Nanobody variants against a Bacteroidota NAD(P)H-binding protein

The surface covered by the starting nanobody comprised a short helix, a largely hydrophobic strand and the adjoining loops of an NAD(P)H-binding protein from Bacteroidota. All structures and binding effects described here are computational estimates and have not been confirmed by experiment.

Target sequence, possibly a single domain: MKIVITGSLGNISKPLAEELIRKKHAVTIISSKAERHVAIEALGARVAIGTIQDAEFLTETFKGADIVYLMEA

Starting nanobody: QVQLQESGGGLVQAGGSLRLSCAASGNISSFIAMGWYRQAPGKERELVASIITAGITDYADSVKGRFTISRDNAKNTVYLQMNSLKPEDTAVYYCAAARNYIAYRGRPLPSGYDYWGQGTQVTVSS

Residues are numbered sequentially along each chain, not by an antibody scheme. In the starting model, CDR3 ran alongside the target strand, with nanobody residues Tyr101, Ala103 and Arg105 making backbone hydrogen bonds to target Leu70, Val68 and Asp66, respectively. CDR2 lay against the helix around target Ala55 and Leu58, and Ile32 of CDR1 rested on target Leu70 and Met71. All mutations were in the nanobody, and each mutant was built from and compared with the baseline, the best design up to that point.

The first mutant, with valine in place of Thr53, glycine in place of Tyr101 and leucine in place of Ala103, ranked higher and became the baseline. Leu103 kept the backbone bond to target Val68 and added packing against target Phe62, Val68 and Leu70. Gly101 gave up the tyrosine's packing but retained its backbone bond. In CDR2, Val53 settled against target Ile52, which threonine had only grazed. Better hydrophobic coverage may explain the gain, although no mutation was tested alone.

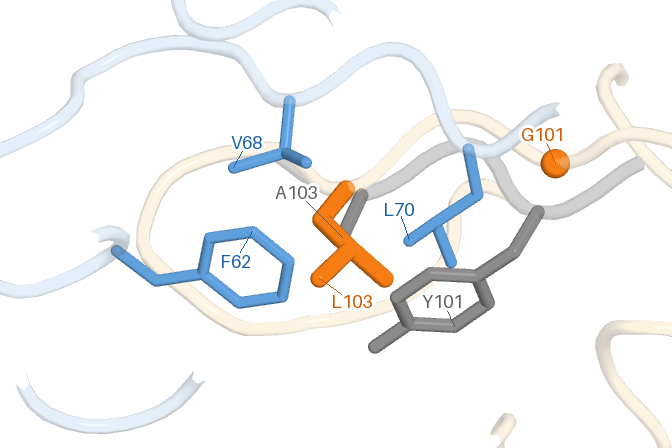
Leucine in place of Ala103 and glycine in place of Tyr101 beside target Phe62, Val68 and Leu70, with old side chains gray, new ones orange and target residues blue. Only one of the repeated predictions is pictured each time, with dashes for its possible hydrogen bonds; the text counts only contacts that most of the models share.

Phenylalanine in place of Ile56, together with proline in place of Gly101, scored far below the baseline. No reliable complex was obtained, so the cause is uncertain. Ile56 had fitted against target Ala55 and Leu58, where a ring may be too bulky. Proline lacks an amide hydrogen and could have disrupted the backbone pairing with target Leu70.

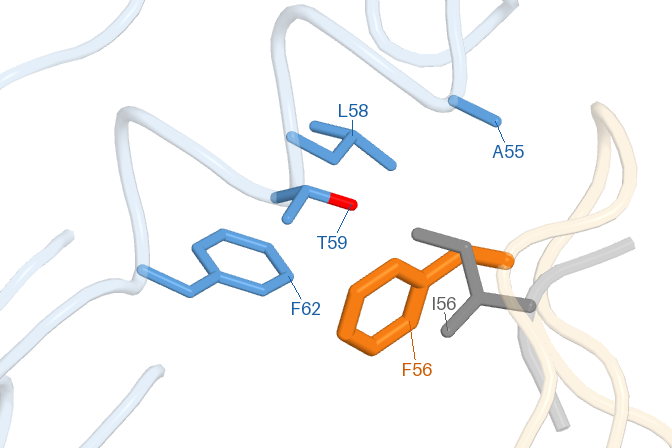
Phenylalanine in place of Ile56 near target Ala55, Leu58, Thr59 and Phe62.

Computed binding fell sharply with methionine in place of Ile32, alanine in place of Asn100 and serine in place of Leu103. Met32 extended its packing to target Ile52 and Glu72, while Ala100 only brushed target Met71, on which asparagine had rested. Ser103 preserved the backbone bond but lost the leucine's hydrophobic contacts, a plausible cost for a small polar residue facing a nonpolar patch.

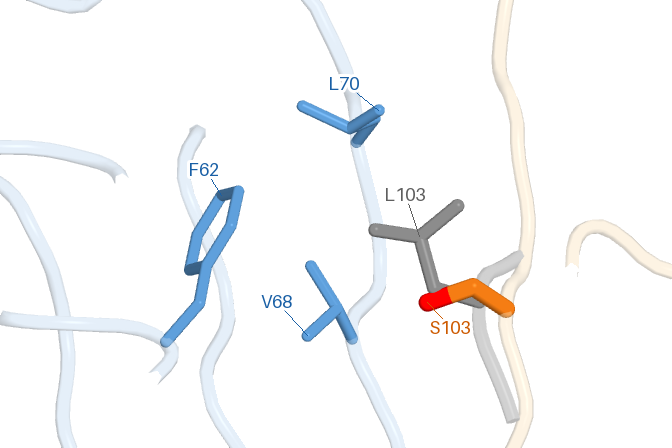
Serine in place of Leu103 beside target Phe62, Val68 and Leu70.

Arginine in place of Ile32 and alanine in place of Asn100 were predicted to improve binding, and both were carried forward. Arg32 still packed against target Leu70, reached Ala73 and hydrogen-bonded to the backbone of Met71. Ala100 moved from target Met71 to Glu72, which nanobody Arg99 now also touched, and Val53 shifted from target Ile52 to Leu58. Since Ala100 was present here too, the preceding loss more likely came from Ser103 or Met32.

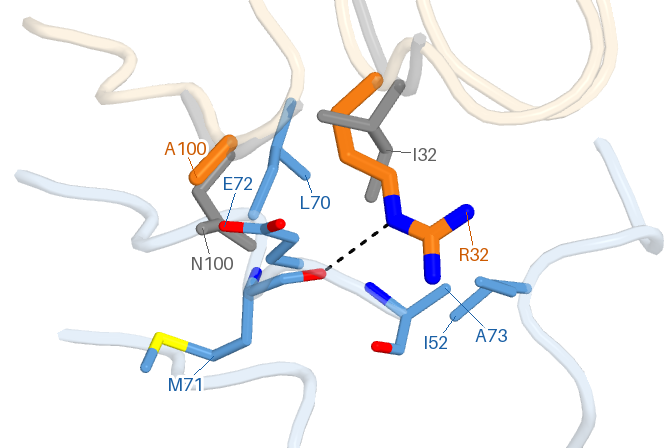
Arginine in place of Ile32 and alanine in place of Asn100 near target Ile52, Leu70, Met71, Glu72 and Ala73.

A mutant carrying lysine in place of Arg32 and serine in place of Val53 ranked much lower. Lysine conserved the charge and the contact with target Leu70, but not the hydrogen bond or the reach to Ala73. Ser53 made no stable contact, and neighboring Ala54 left target Gln53, suggesting that CDR2 had loosened without its hydrophobic valine.

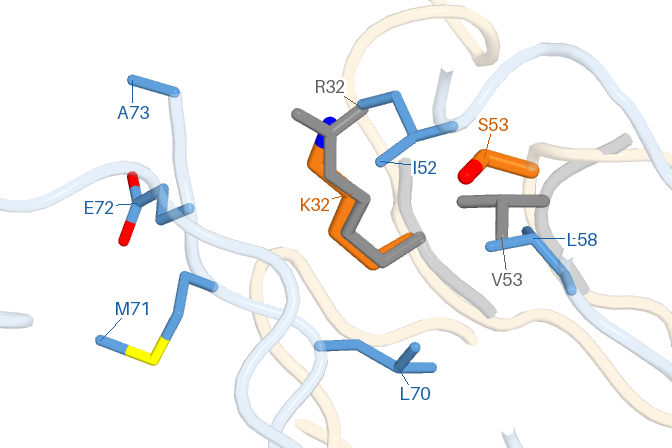
Lysine in place of Arg32 and serine in place of Val53 near target Ile52, Leu58 and Leu70 through Ala73.

Predicted binding was also greatly reduced by valine in place of Arg32, tyrosine in place of Ala54 and arginine in place of Ala100. Val32 packed against target Leu70 and Met71 without the hydrogen bond, and Arg100 lost the alanine's contact with target Glu72. Tyr54 exchanged target Gln53 and Ala55 for Ile52 and Leu58. Its bulk may have displaced CDR2, because Val53 and Ile56 also lost contacts with the helix.

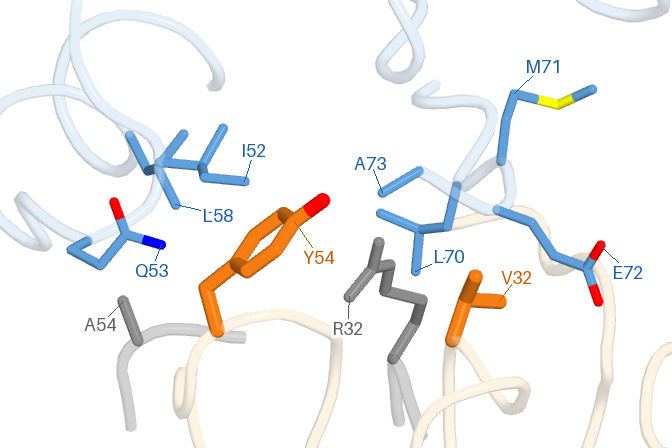
Tyrosine in place of Ala54 and valine in place of Arg32 near target Ile52, Gln53, Leu58 and Leu70 through Ala73.

With leucine in place of Ile56 and arginine in place of Leu103, the design scored far below the baseline. Leu56 kept its helix contacts and added target Phe62. Arg103 retained only its backbone bond, and a charged group is poorly suited to the nonpolar patch that leucine had covered, making it the likelier cause.

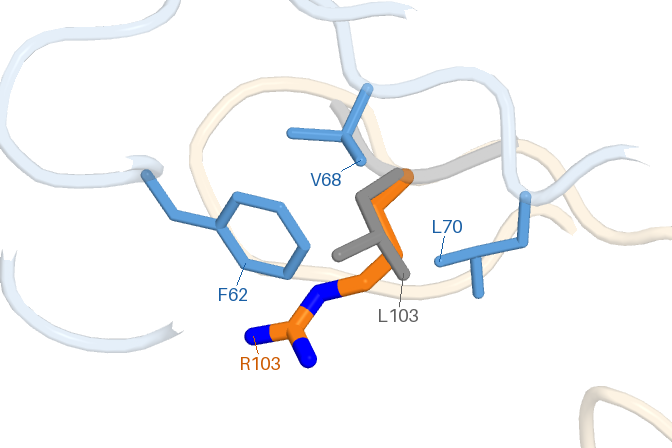
Arginine in place of Leu103 beside target Phe62, Val68 and Leu70.

Phenylalanine in place of Val53, histidine in place of Ala54 and tyrosine in place of Arg105 were predicted to impair binding severely. The model gave no dependable placement from which to read contacts. Adjacent rings may have crowded CDR2 against the target helix, and tyrosine could not reproduce the salt bridge between Arg105 and target Asp66.

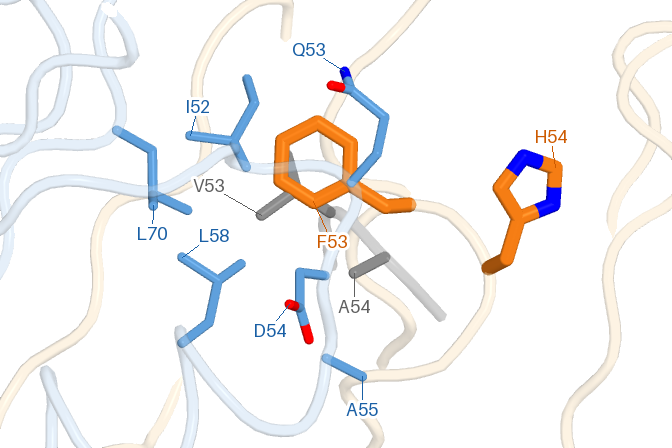
Histidine in place of Ala54 and phenylalanine in place of Val53, overlaid on the baseline pose, near target Ile52 through Ala55, Leu58 and Leu70.

Computed binding went down with glutamate in place of Arg99, isoleucine in place of Leu103 and phenylalanine in place of Tyr104. Glu99 put a negative charge close to target Glu72, where arginine had packed, and was probably repelled. Ile103 kept target Val68 and Leu70 but did not reach Phe62. Position 104 remained at the margin of target Asp66 and Ile67 with either ring.

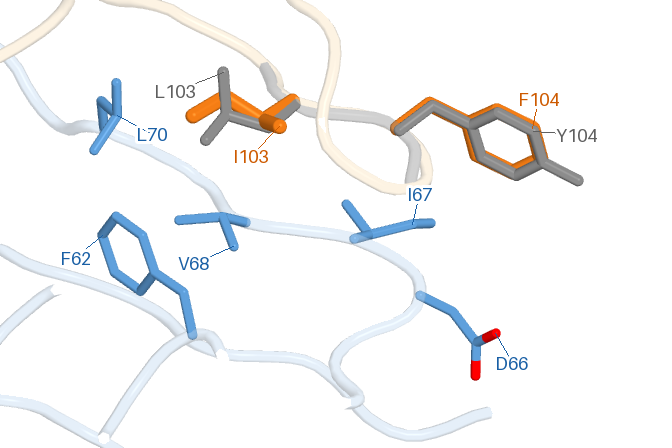
Isoleucine in place of Leu103 and phenylalanine in place of Tyr104 near target Phe62, Asp66, Ile67, Val68 and Leu70.

The combination of tyrosine in place of Val53, histidine in place of Arg99 and leucine in place of Gly101 ranked far lower. Tyr53 lost the valine's packing on target Leu58, and His99 hardly met target Glu72. Leu101 gained contacts with target Phe62 and Leu70, but nanobody Ile52 and Leu103 both came away from Leu70, so the new side chain may merely have displaced existing packing.

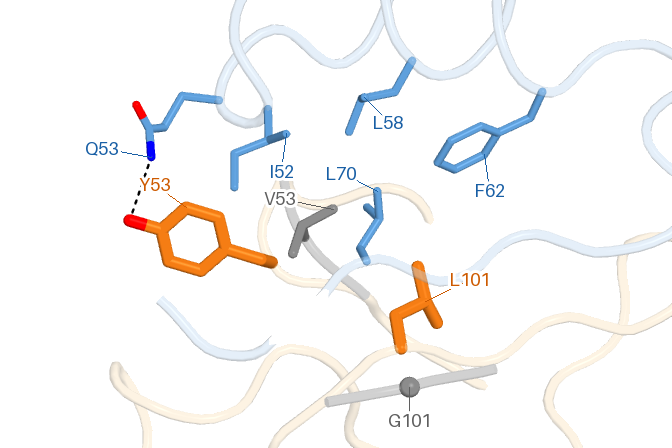
Leucine in place of Gly101 and tyrosine in place of Val53 near target Ile52, Gln53, Leu58, Phe62 and Leu70.

A large drop in predicted binding followed from phenylalanine in place of Ile56, alanine in place of Ile102 and lysine in place of Arg105. Phe56 moved along the helix from target Ala55 and Leu58 to Thr59 and Phe62, and nanobody Ala54 lost its usual partners. Ala102 was apparently too short to pack against target Tyr69. Lys105 kept both the backbone bond and the salt bridge to target Asp66, so it seemed the least likely cause.

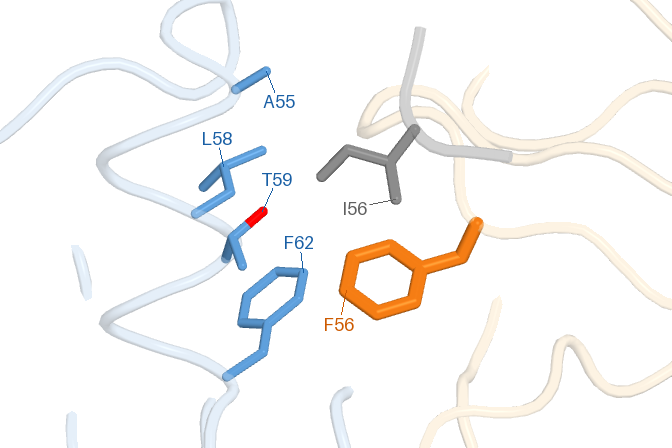
Phenylalanine in place of Ile56 beside target Ala55, Leu58, Thr59 and Phe62.

Glycine in place of Arg99 with threonine in place of Leu103 scored far below the baseline. The binding mode could not be modelled with confidence. Glycine removed the side chain that had touched target Glu72, and threonine offered less nonpolar surface than leucine, but neither explanation could be checked.

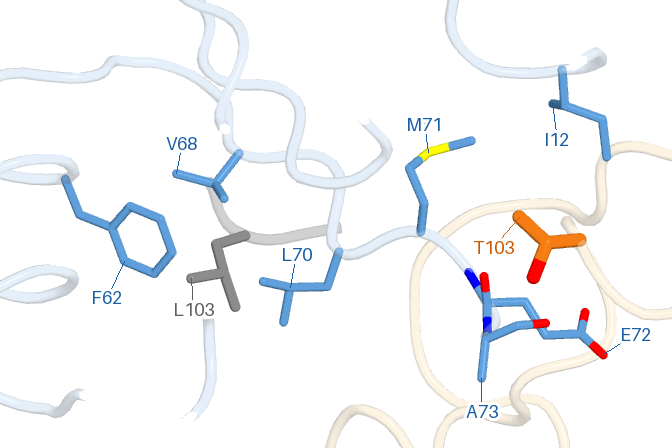
Threonine in place of Leu103, overlaid on the baseline pose, near target Ile12, Phe62, Val68 and Leu70 through Ala73.

For lysine in place of Arg99, tyrosine in place of Ala100 and valine in place of Leu103, computed binding went down steeply. Tyr100 packed against target Met71 and Glu72 and added a hydrogen bond to the latter, while Lys99 made no lasting contact. Val103 kept its backbone bond and touched target Leu70 but no longer packed on Phe62 or Val68. The new polar contact evidently did not offset the losses.

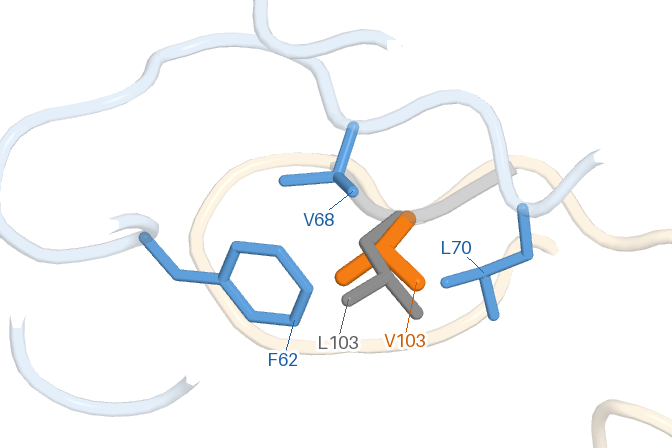
Valine in place of Leu103 near target Phe62, Val68 and Leu70.

A mutant with isoleucine in place of Arg32, isoleucine in place of Gly101 and valine in place of Ile102 scored above the baseline and replaced it. Ile101 added packing against target Leu70 while preserving the backbone bond, and Val102 still covered target Tyr69. Ile32, the starting residue, returned to target Leu70 and Met71, and Val53 returned to target Ile52. The arginine's hydrogen bond and the contacts with target Glu72 were lost, which suggests that close nonpolar packing could take their place.

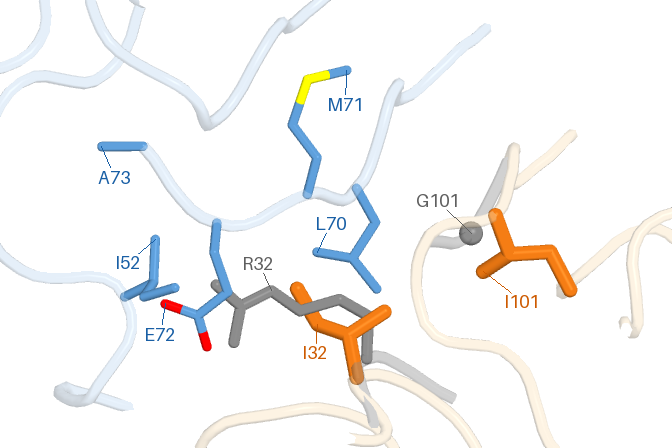
Isoleucine in place of both Arg32 and Gly101 near target Ile52 and Leu70 through Ala73.

Leucine in place of Ile101, phenylalanine in place of Leu103 and leucine in place of Tyr104 reduced predicted binding markedly. Leu101 held the backbone bond to target Leu70 without packing against it. Phe103 touched target Val68 and Leu70 but missed Phe62 despite its size, and position 104 stayed peripheral. Shape therefore appeared to matter as well as hydrophobicity.

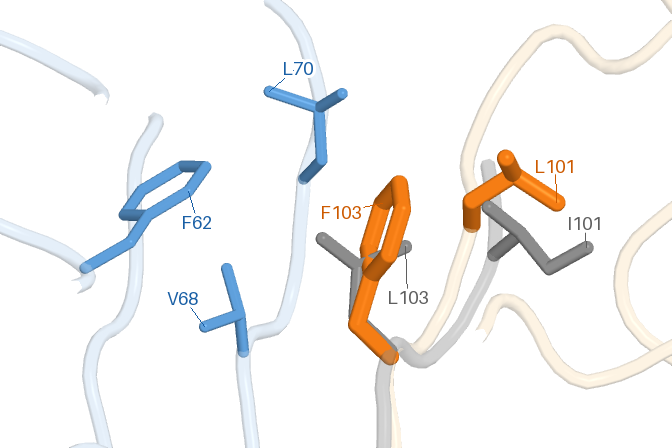
Phenylalanine in place of Leu103 and leucine in place of Ile101 beside target Phe62, Val68 and Leu70.

The design ranked far lower with threonine in place of Val53, isoleucine in place of Val102 and serine in place of Leu103. It yielded no trustworthy pose. Ile102 had been tolerated in earlier baselines, which pointed to the polar replacements at the positions that had packed against target Ile52, Phe62 and Val68.

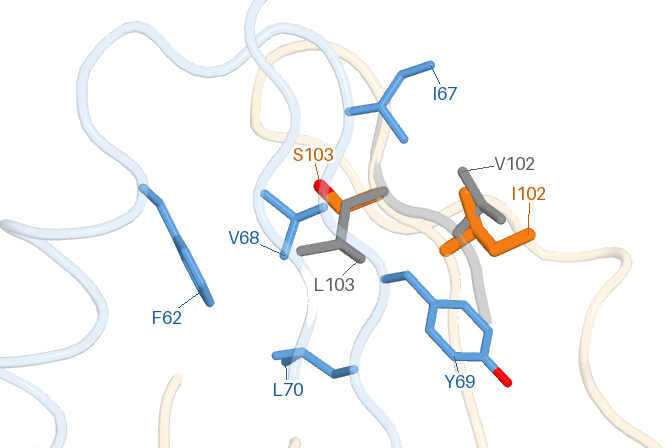
Serine in place of Leu103 and isoleucine in place of Val102 near target Phe62 and Ile67 through Leu70.

Valine in place of both Ala100 and Leu103 was predicted to impair binding strongly. Val100 touched target Met71 just as alanine had, whereas Val103 kept only the backbone bond. The visible loss was the packing against target Phe62 and Val68, consistent with a need for leucine's greater reach.

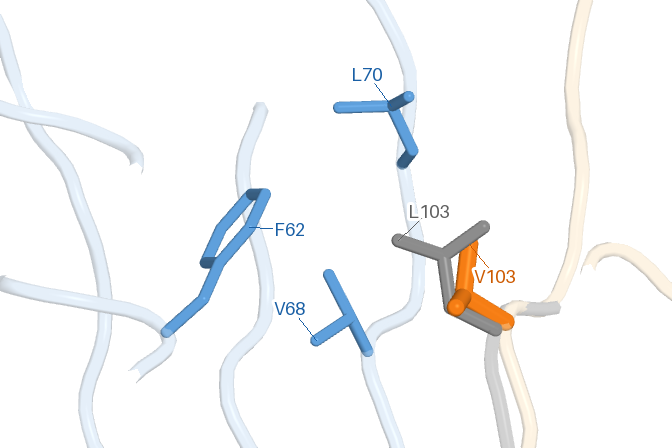
Valine in place of Leu103 beside target Phe62, Val68 and Leu70.

The best design was thus the baseline carrying Val53, Ala100, Ile101, Val102 and Leu103, with Ile32 restored. It ranked far above the starting nanobody, and its interface was predicted with confidence.

Final nanobody: QVQLQESGGGLVQAGGSLRLSCAASGNISSFIAMGWYRQAPGKERELVASIIVAGITDYADSVKGRFTISRDNAKNTVYLQMNSLKPEDTAVYYCAAARAIVLYRGRPLPSGYDYWGQGTQVTVSS

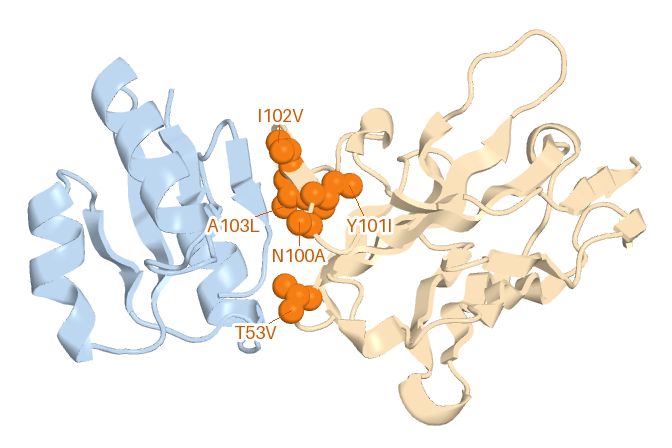
The final complex, with the target pale blue, the nanobody pale orange and side chains that differ from the start shown as orange spheres.

Overall, the predictions favored a CDR3 whose backbone at positions 101, 103 and 105 paired with target Leu70, Val68 and Asp66, supported by well-fitted aliphatic side chains. The clearest preference was for leucine at 103, the only residue seen to reach target Phe62 from there. Every mutant that replaced it ranked lower, although each carried other mutations. The models also favored isoleucine at 101 against target Leu70, valine or isoleucine at 102 against target Tyr69, and a small alanine at 100. Position 32 accepted isoleucine or arginine over target Leu70, arginine was retained at 99 and 105, and position 104 made little contact. In CDR2, compact nonpolar residues were preferred, with Ile52 against target Leu70, Val53 against target Ile52, and Ala54 and Ile56 along the helix. The predictions argued against rings at 53, 54 and 56, polar residues at 53 or 103, proline at 101, alanine at 102, and an acidic residue facing target Glu72.